Researcher: The target is molybdopterin converting factor subunit 1 from Alteromonadaceae: MLKVLFFGQIRERLATDQLSLDIAQLPTPLTVKALCEYLASKGEQWRELITTHSCLIAVNQTMANLDTPINGHDEVAIFPPVTGG

The starting nanobody, numbered sequentially along its chain, is: QVQLQESGGGLVQAGGSLRLSCAASERSLSDYNIGWFRQAPGREREFLAQILAEGGFKYYAESVKDRTTISRDNAKNTVYLEMNNLNADDTGIYFCAATGKSFTDKESDYAYWGQGTQVTVSS

Computed backbone of the complex, before any changes:
Amino acid sequence: MLKVLFFGQIRERLATDQLSLDIAQLPTPLTVKALCEYLASKGEQWRELITTHSCLIAVNQTMANLDTPINGHDEVAIFPPVTGG
Amino acid sequence: QVQLQESGGGLVQAGGSLRLSCAASERSLSDYNIGWFRQAPGREREFLAQILAEGGFKYYAESVKDRTTISRDNAKNTVYLEMNNLNADDTGIYFCAATGKSFTDKESDYAYWGQGTQVTVSS
Repeated sequence: MLKVLFFGQIRERLATDQLSLDIAQLPTPLTVKALCEYLASKGEQWRELITTHSCLIAVNQTMANLDTPINGHDEVAIFPPVTGG
Repeated sequence: QVQLQESGGGLVQAGGSLRLSCAASERSLSDYNIGWFRQAPGREREFLAQILAEGGFKYYAESVKDRTTISRDNAKNTVYLEMNNLNADDTGIYFCAATGKSFTDKESDYAYWGQGTQVTVSS
């Protein structure tokens, strides 16, 4: 199962700190970009909070790019964009 | 205020490795995101890596990510930078710095800086 963790305002506004996703039901090939698009499709609030150019994404505790592949036992963390002060 | 001190610099053979330490006095590093930068002669400071206080999340500059590891040991109040397969272009002064901001490669986002440690790579 793929684990997705949410941080900051994303966690608070979605009222969700994590999801477990079955990779067999996700787009193929699965990349950071594909996962973000899947999550954004879950609803209007998800689309507002999760965009490929505003969120910071880590895979297995290391910041990743949109092209980074995701495997079924990975941990993906999603952070809001950095805001000043 | 956090006071940072780098150590572990010096002369290294080409193809070798470095392991730098960033230690703090008077304050715990566990509350800070810590970044490493370097400055080659005549160049601007270059971001290398950041490790977050929260969860140990890491951010690496693309140019060095395949040979660089940043890590944190809160028991020793120290952050480490390891880099393998060194070459002459890695010569410079290496700095650690502290910020409250996550996943930033901008030197202006870092409020507290060490004095730097010299690394010289010989061929």

Modeller: Every structure and binding outcome here is computed rather than measured.

Researcher: Any binding penalty from the nanobody mutations Tyr59→Leu/Lys101→Glu?

Modeller: None; the prediction is a bonus, and this candidate becomes the template. In CDR2, Leu59 keeps tyrosine's contact with target Met63 and adds Thr62. In CDR3, Glu101 lies against target Val82, as lysine did. The binder also shifts: its Gly55 and Lys58 lose backbone hydrogen bonds, while its Glu54 and Tyr60 bond to the backbones of target Gly8 and Gln61, respectively. Neither mutation can take the credit alone.

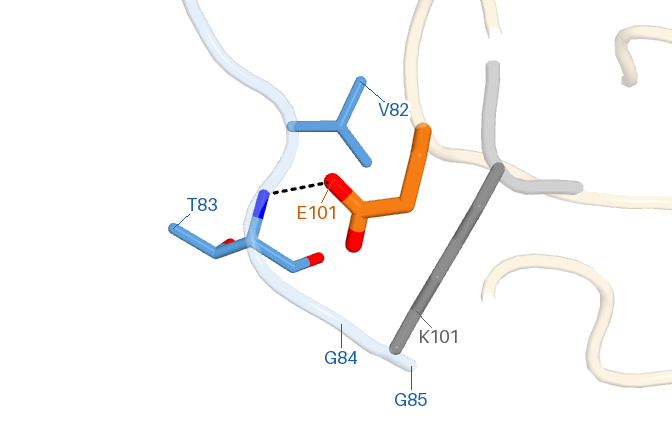
Lys101→Glu near target Val82 and Thr83, with the old side chain gray, the new one orange and target residues blue. Throughout, dashed lines are the polar contacts of just the one model drawn; some don't hold up in repeat predictions, and the text doesn't count them.

Researcher: What does Asp105→Arg do to binding?

Modeller: It sharply weakens predicted binding. Asp105 in CDR3 rests against target Met63, whereas the arginine candidate has no reliable placement. A long, positively charged side chain may be hard to accommodate there.

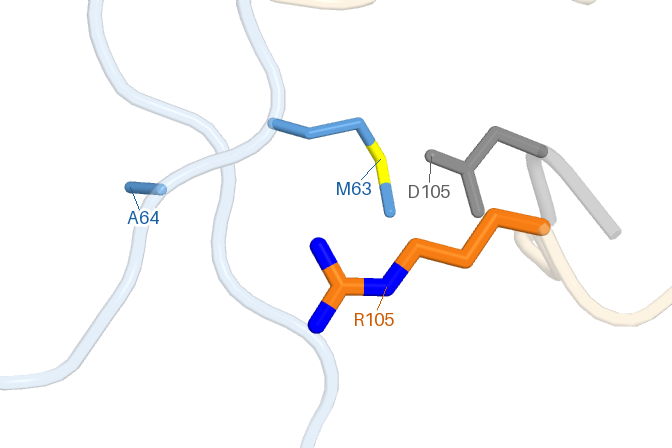
Asp105→Arg beside target Met63 and Ala64.

Researcher: Is Phe57→Lys/Asp105→Ile predicted to strengthen or weaken binding?

Modeller: To weaken it greatly. The template's Phe57, in CDR2, sits among target Leu5, Phe7, Gln61, Ala77 and Phe79, and its Asp105 touches target Met63. No convincing complex emerges with both replaced. Burying lysine's charge in a mostly nonpolar patch is a plausible cost, though isoleucine may contribute.

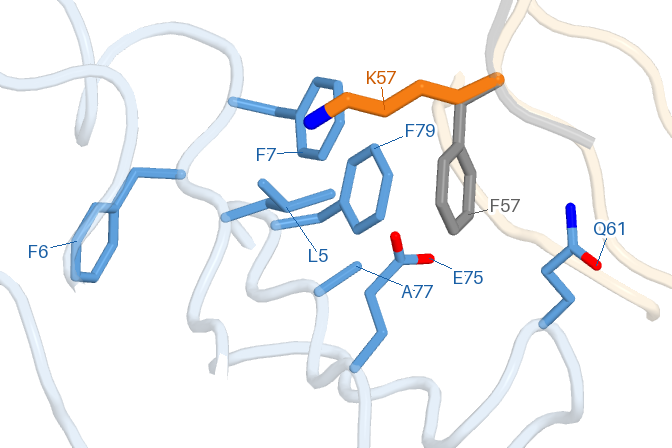
Phe57→Lys overlaid on the template's pose, near target Leu5, Phe7 and Phe79.

Researcher: Any penalty from Phe57→Lys/Ser108→Thr?

Modeller: Yes, a large predicted one. Ser108 in CDR3 has no lasting contact with the target, while the Phe57 ring is again removed from its patch, and the binder's position becomes uncertain. Two similar losses sharing Lys57 point toward that mutation, although neither isolates it.

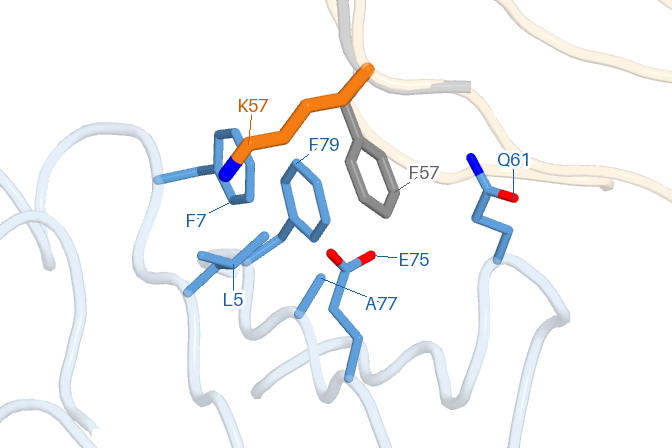
Phe57→Lys overlaid on the template's pose, with target Phe7, Gln61, Ala77 and Phe79.

Researcher: What does Leu59→Pro/Phe103→Lys do?

Modeller: It weakens modelled binding severely. Leu59 lies along target Thr62 and Met63, and Phe103 in CDR3 covers target Leu56, Ile57, Ala58, Met63 and Phe79. The new contacts cannot be assigned with confidence. Proline could distort the backbone next to binder Tyr60, which hydrogen-bonds to the target, and lysine would bring charge onto a greasy surface. Either might be enough.

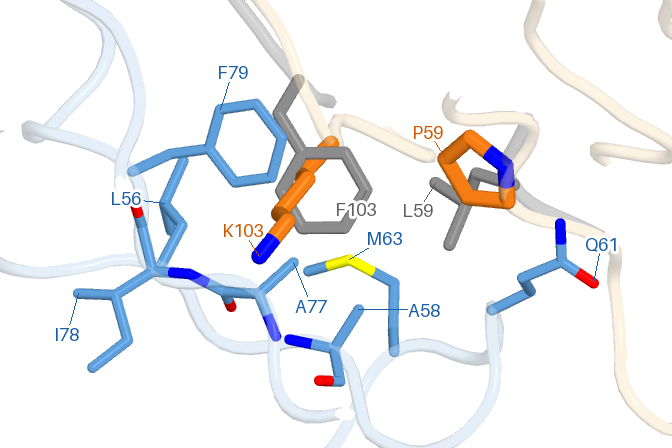
Leu59→Pro/Phe103→Lys superimposed on the template's pose, near target Leu56, Met63 and Phe79.

Researcher: Should Phe57→Leu/Leu59→Asp strengthen or weaken binding?

Modeller: It is predicted to weaken it greatly, leaving no dependable pose. Leucine keeps position 57 nonpolar, but offers less surface than a ring to target Phe7 and Phe79. Aspartate would put a charge where Leu59 meets target Thr62 and Met63. Since the changes come together, this doesn't show that Leu57 alone is harmful.

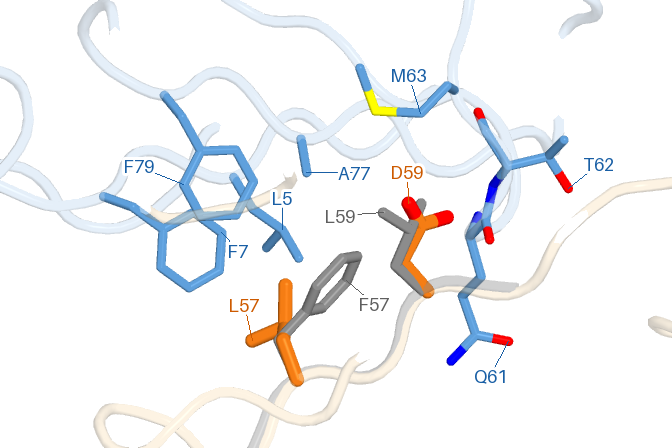
Phe57→Leu/Leu59→Asp overlaid on the template's pose, near target Phe7, Thr62, Met63 and Phe79.

Researcher: Does Leu52→Ile/Glu101→Ser carry a binding penalty?

Modeller: None is predicted, and no bonus either, so the template stays. In CDR2, Ile52 keeps leucine's contact with target Phe79 and adds Phe7. Ser101 trades glutamate's packing against target Val82 for a hydrogen bond to the backbone of Thr83. Both positions may be tolerant, or the effects may cancel.

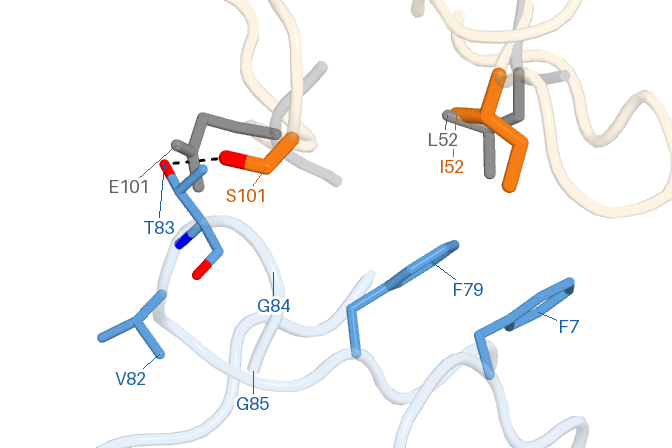
Leu52→Ile/Glu101→Ser with target Phe7, Phe79, Val82 and Thr83.

Researcher: What happens to binding with Glu54→Met/Asp109→Ile?

Modeller: It weakens in the prediction. Glu54 in CDR2 touches target Phe7, hydrogen-bonds to the Gly8 backbone and forms a salt bridge with Arg11. Asp109 in CDR3 leans on target Val82. The candidate's placement is uncertain, but methionine cannot reproduce a carboxylate's polar interactions, which may explain part of the loss.

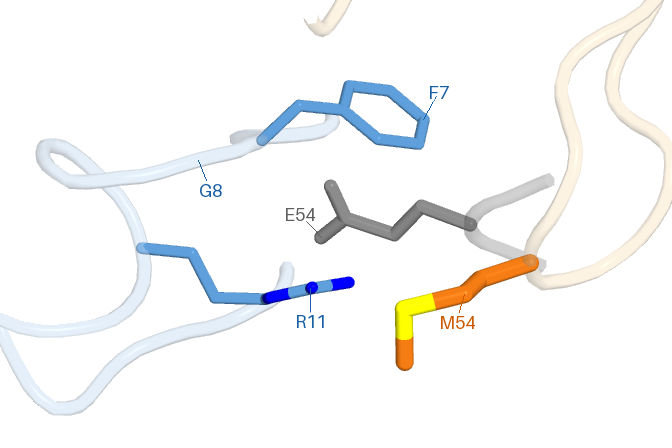
Glu54→Met beside target Phe7, Gly8 and Arg11.

Researcher: Is Leu59→Thr/Asp109→Asn expected to bind more strongly or more weakly?

Modeller: Much more weakly, by prediction. In the template, Leu59 meets target Thr62 and Met63, and Asp109 meets target Val82; the candidate finds no trustworthy arrangement. Threonine offers less nonpolar surface and asparagine removes a charge, but the contacts don't readily explain so large a drop.

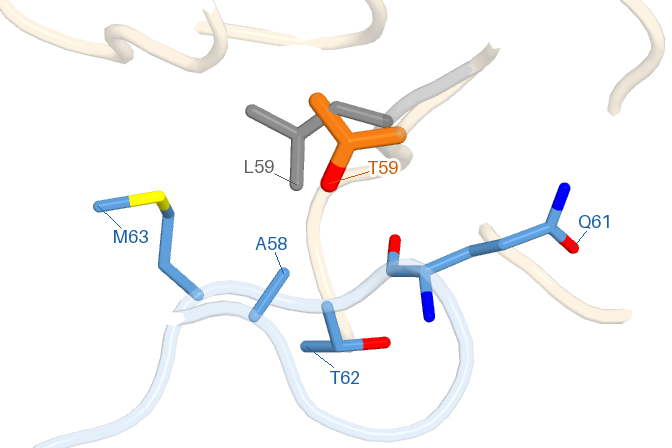
Leu59→Thr superimposed on the template's pose, near target Gln61, Thr62 and Met63.

Researcher: Any binding penalty from Phe57→Tyr/Phe103→Ile?

Modeller: None; it's a large predicted bonus, and both mutations enter the template. Tyr57 retains target Phe7, Gln61, Ala77 and Phe79, and exchanges Leu5 for Ala58. Ile103 retains target Leu56, Met63 and Phe79 but releases Ile57 and Ala58. Hydrogen bonds also appear from binder Lys58 to target Gln61 and from binder Glu101 to target Thr83. Reshaping these side chains while preserving their nonpolar surfaces may seat the binder better, though their separate shares are unknown.

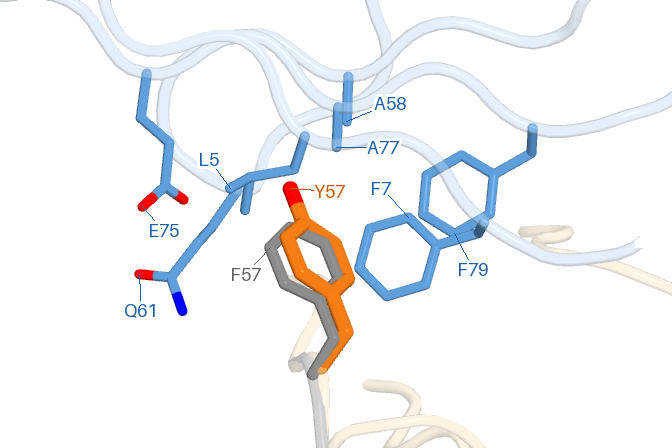
Phe57→Tyr among target Phe7, Ala58, Gln61, Ala77 and Phe79.

Researcher: What does Leu59→Trp/Asp105→Glu do to binding?

Modeller: It weakens computed binding. Trp59 still reaches target Met63, but touches Gln61 instead of Thr62. Glu105 loses aspartate's steady contact with target Met63, and binder Tyr57 loses target Ala58. The bulky indole may disturb the neighbouring fit, although the longer acid could also matter.

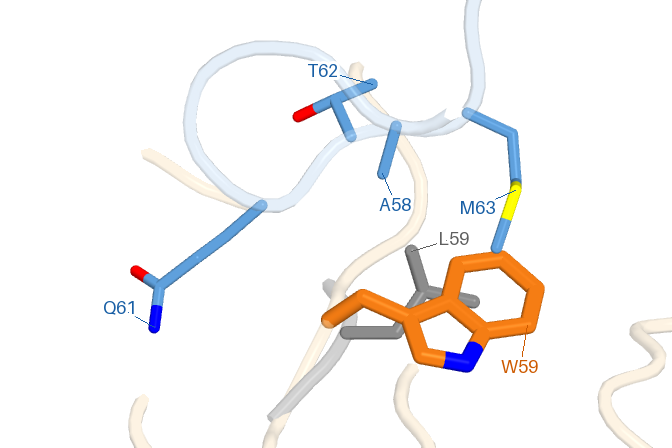
Leu59→Trp near target Ala58, Gln61, Thr62 and Met63.

Researcher: Is Tyr57→Lys/Glu101→Arg predicted to strengthen or weaken binding?

Modeller: To weaken it greatly, with no clear bound position. The candidate gives up the Tyr57 ring against target Phe7 and Phe79, along with the glutamate that touches target Val82 and hydrogen-bonds to Thr83. Lys57 is once more a likely cause, but Arg101 cannot be cleared.

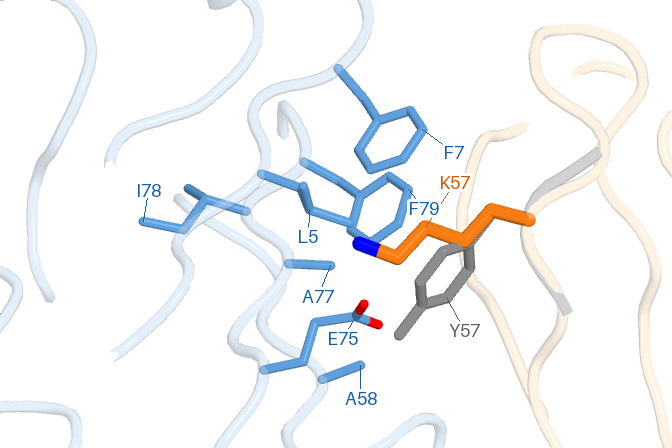
Tyr57→Lys overlaid on the template's pose, near target Phe7, Ala58, Ala77 and Phe79.

Researcher: Any cost to binding from Ser102→Tyr?

Modeller: None; a gain is predicted, and the template takes it on. Serine, in CDR3, only grazes target Leu56, Phe79, Pro80 and Val82. Tyrosine settles against Phe79 and Pro80, and binder Ile103 now reaches target Ile57 and Ala58. This mutation stands alone, so it earns the credit. Its ring probably fills space that serine leaves open, and aromatic faces pair well with both phenylalanine and proline.

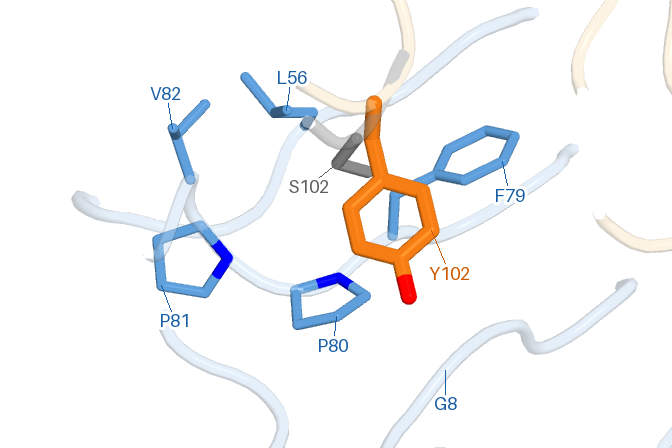
Ser102→Tyr with target Leu56, Phe79, Pro80 and Val82.

Researcher: How does Asp105→Ser affect binding?

Modeller: Predicted binding holds steady, and the template keeps aspartate. Serine loses the regular contact with target Met63, so that contact appears dispensable. The earlier arginine penalty therefore more likely reflects added bulk or positive charge than the missing aspartate.

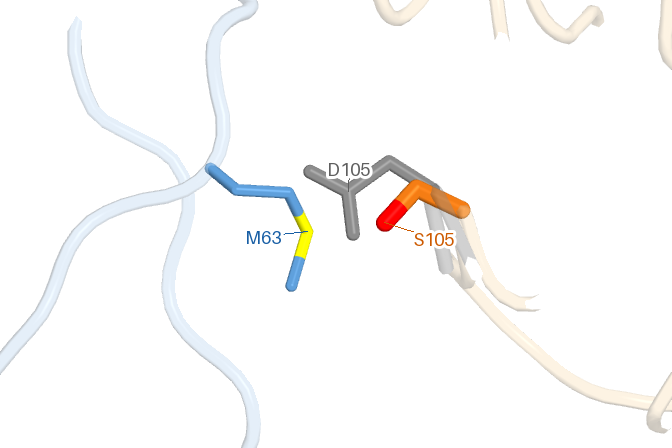
Asp105→Ser beside target Met63.

Researcher: Would Leu59→Pro/Tyr102→Arg strengthen or weaken binding?

Modeller: It is predicted to weaken it severely. Leu59 rests on target Thr62 and Met63, and Tyr102 on target Phe79 and Pro80, but their replacements cannot be placed reliably. Proline may again disrupt the CDR2 backbone, while arginine substitutes a flexible, charged chain for a useful ring.

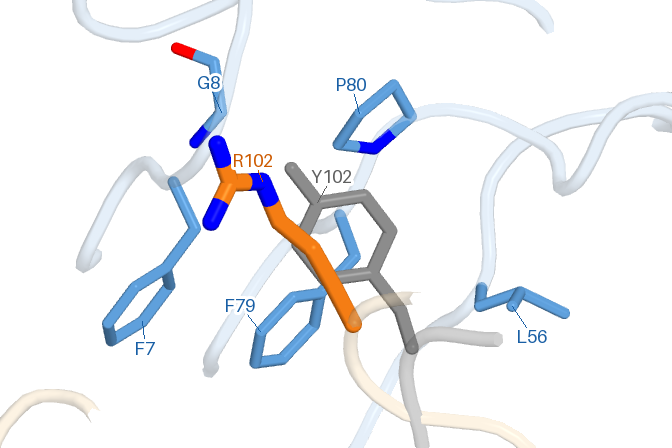
Tyr102→Arg near target Phe7, Phe79 and Pro80.

Researcher: Any binding penalty from Tyr102→Trp?

Modeller: None in the prediction, and no bonus either, so tyrosine stays. Tryptophan keeps target Phe79 and Pro80 and extends to Phe7 and Gly8. Either ring seems to supply the packing that matters, and the wider reach brings no evident benefit.

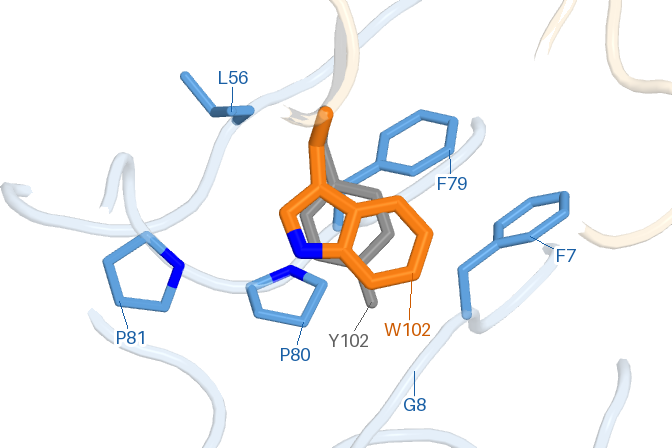
Tyr102→Trp with target Phe7, Gly8, Phe79 and Pro80.

Researcher: Which design comes out best overall?

Modeller: The one carrying Phe57→Tyr/Tyr59→Leu/Lys101→Glu/Ser102→Tyr/Phe103→Ile. Its interface is confidently modelled, and its predicted binding is far better than the starting nanobody's.

Its sequence is: QVQLQESGGGLVQAGGSLRLSCAASERSLSDYNIGWFRQAPGREREFLAQILAEGGYKLYAESVKDRTTISRDNAKNTVYLEMNNLNADDTGIYFCAATGEYITDKESDYAYWGQGTQVTVSS

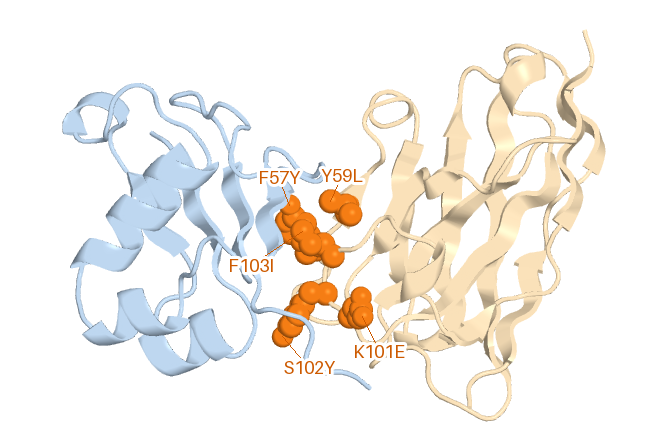
The final complex, with the target pale blue, the binder pale orange and the side chains changed from the start as orange spheres.

Researcher: What does this target want from a binder?

Modeller: The predictions favor covering its nonpolar surface around Phe7, Leu56, Met63, Phe79 and Pro80. On the binder, that means an aromatic ring at 57 and a hydrophobic side chain at 103, with tyrosine and isoleucine the best pair tried. Tyrosine or tryptophan suits 102, and leucine suits 59.

Polar contacts border this packing in the favored design. Binder Glu54 engages target Gly8 and Arg11, while binder Lys58 and Tyr60 make backbone hydrogen bonds with target Gln61. Binder positions 52 and 101 appear to allow some variation, and 105 accepts aspartate or serine.

The predictions argue against arginine at 105. With less certainty, because the mutations come in pairs, they also disfavor lysine at 57 or 103, arginine at 102, losing the acids at 54 and 109, and proline, aspartate, threonine or tryptophan at 59.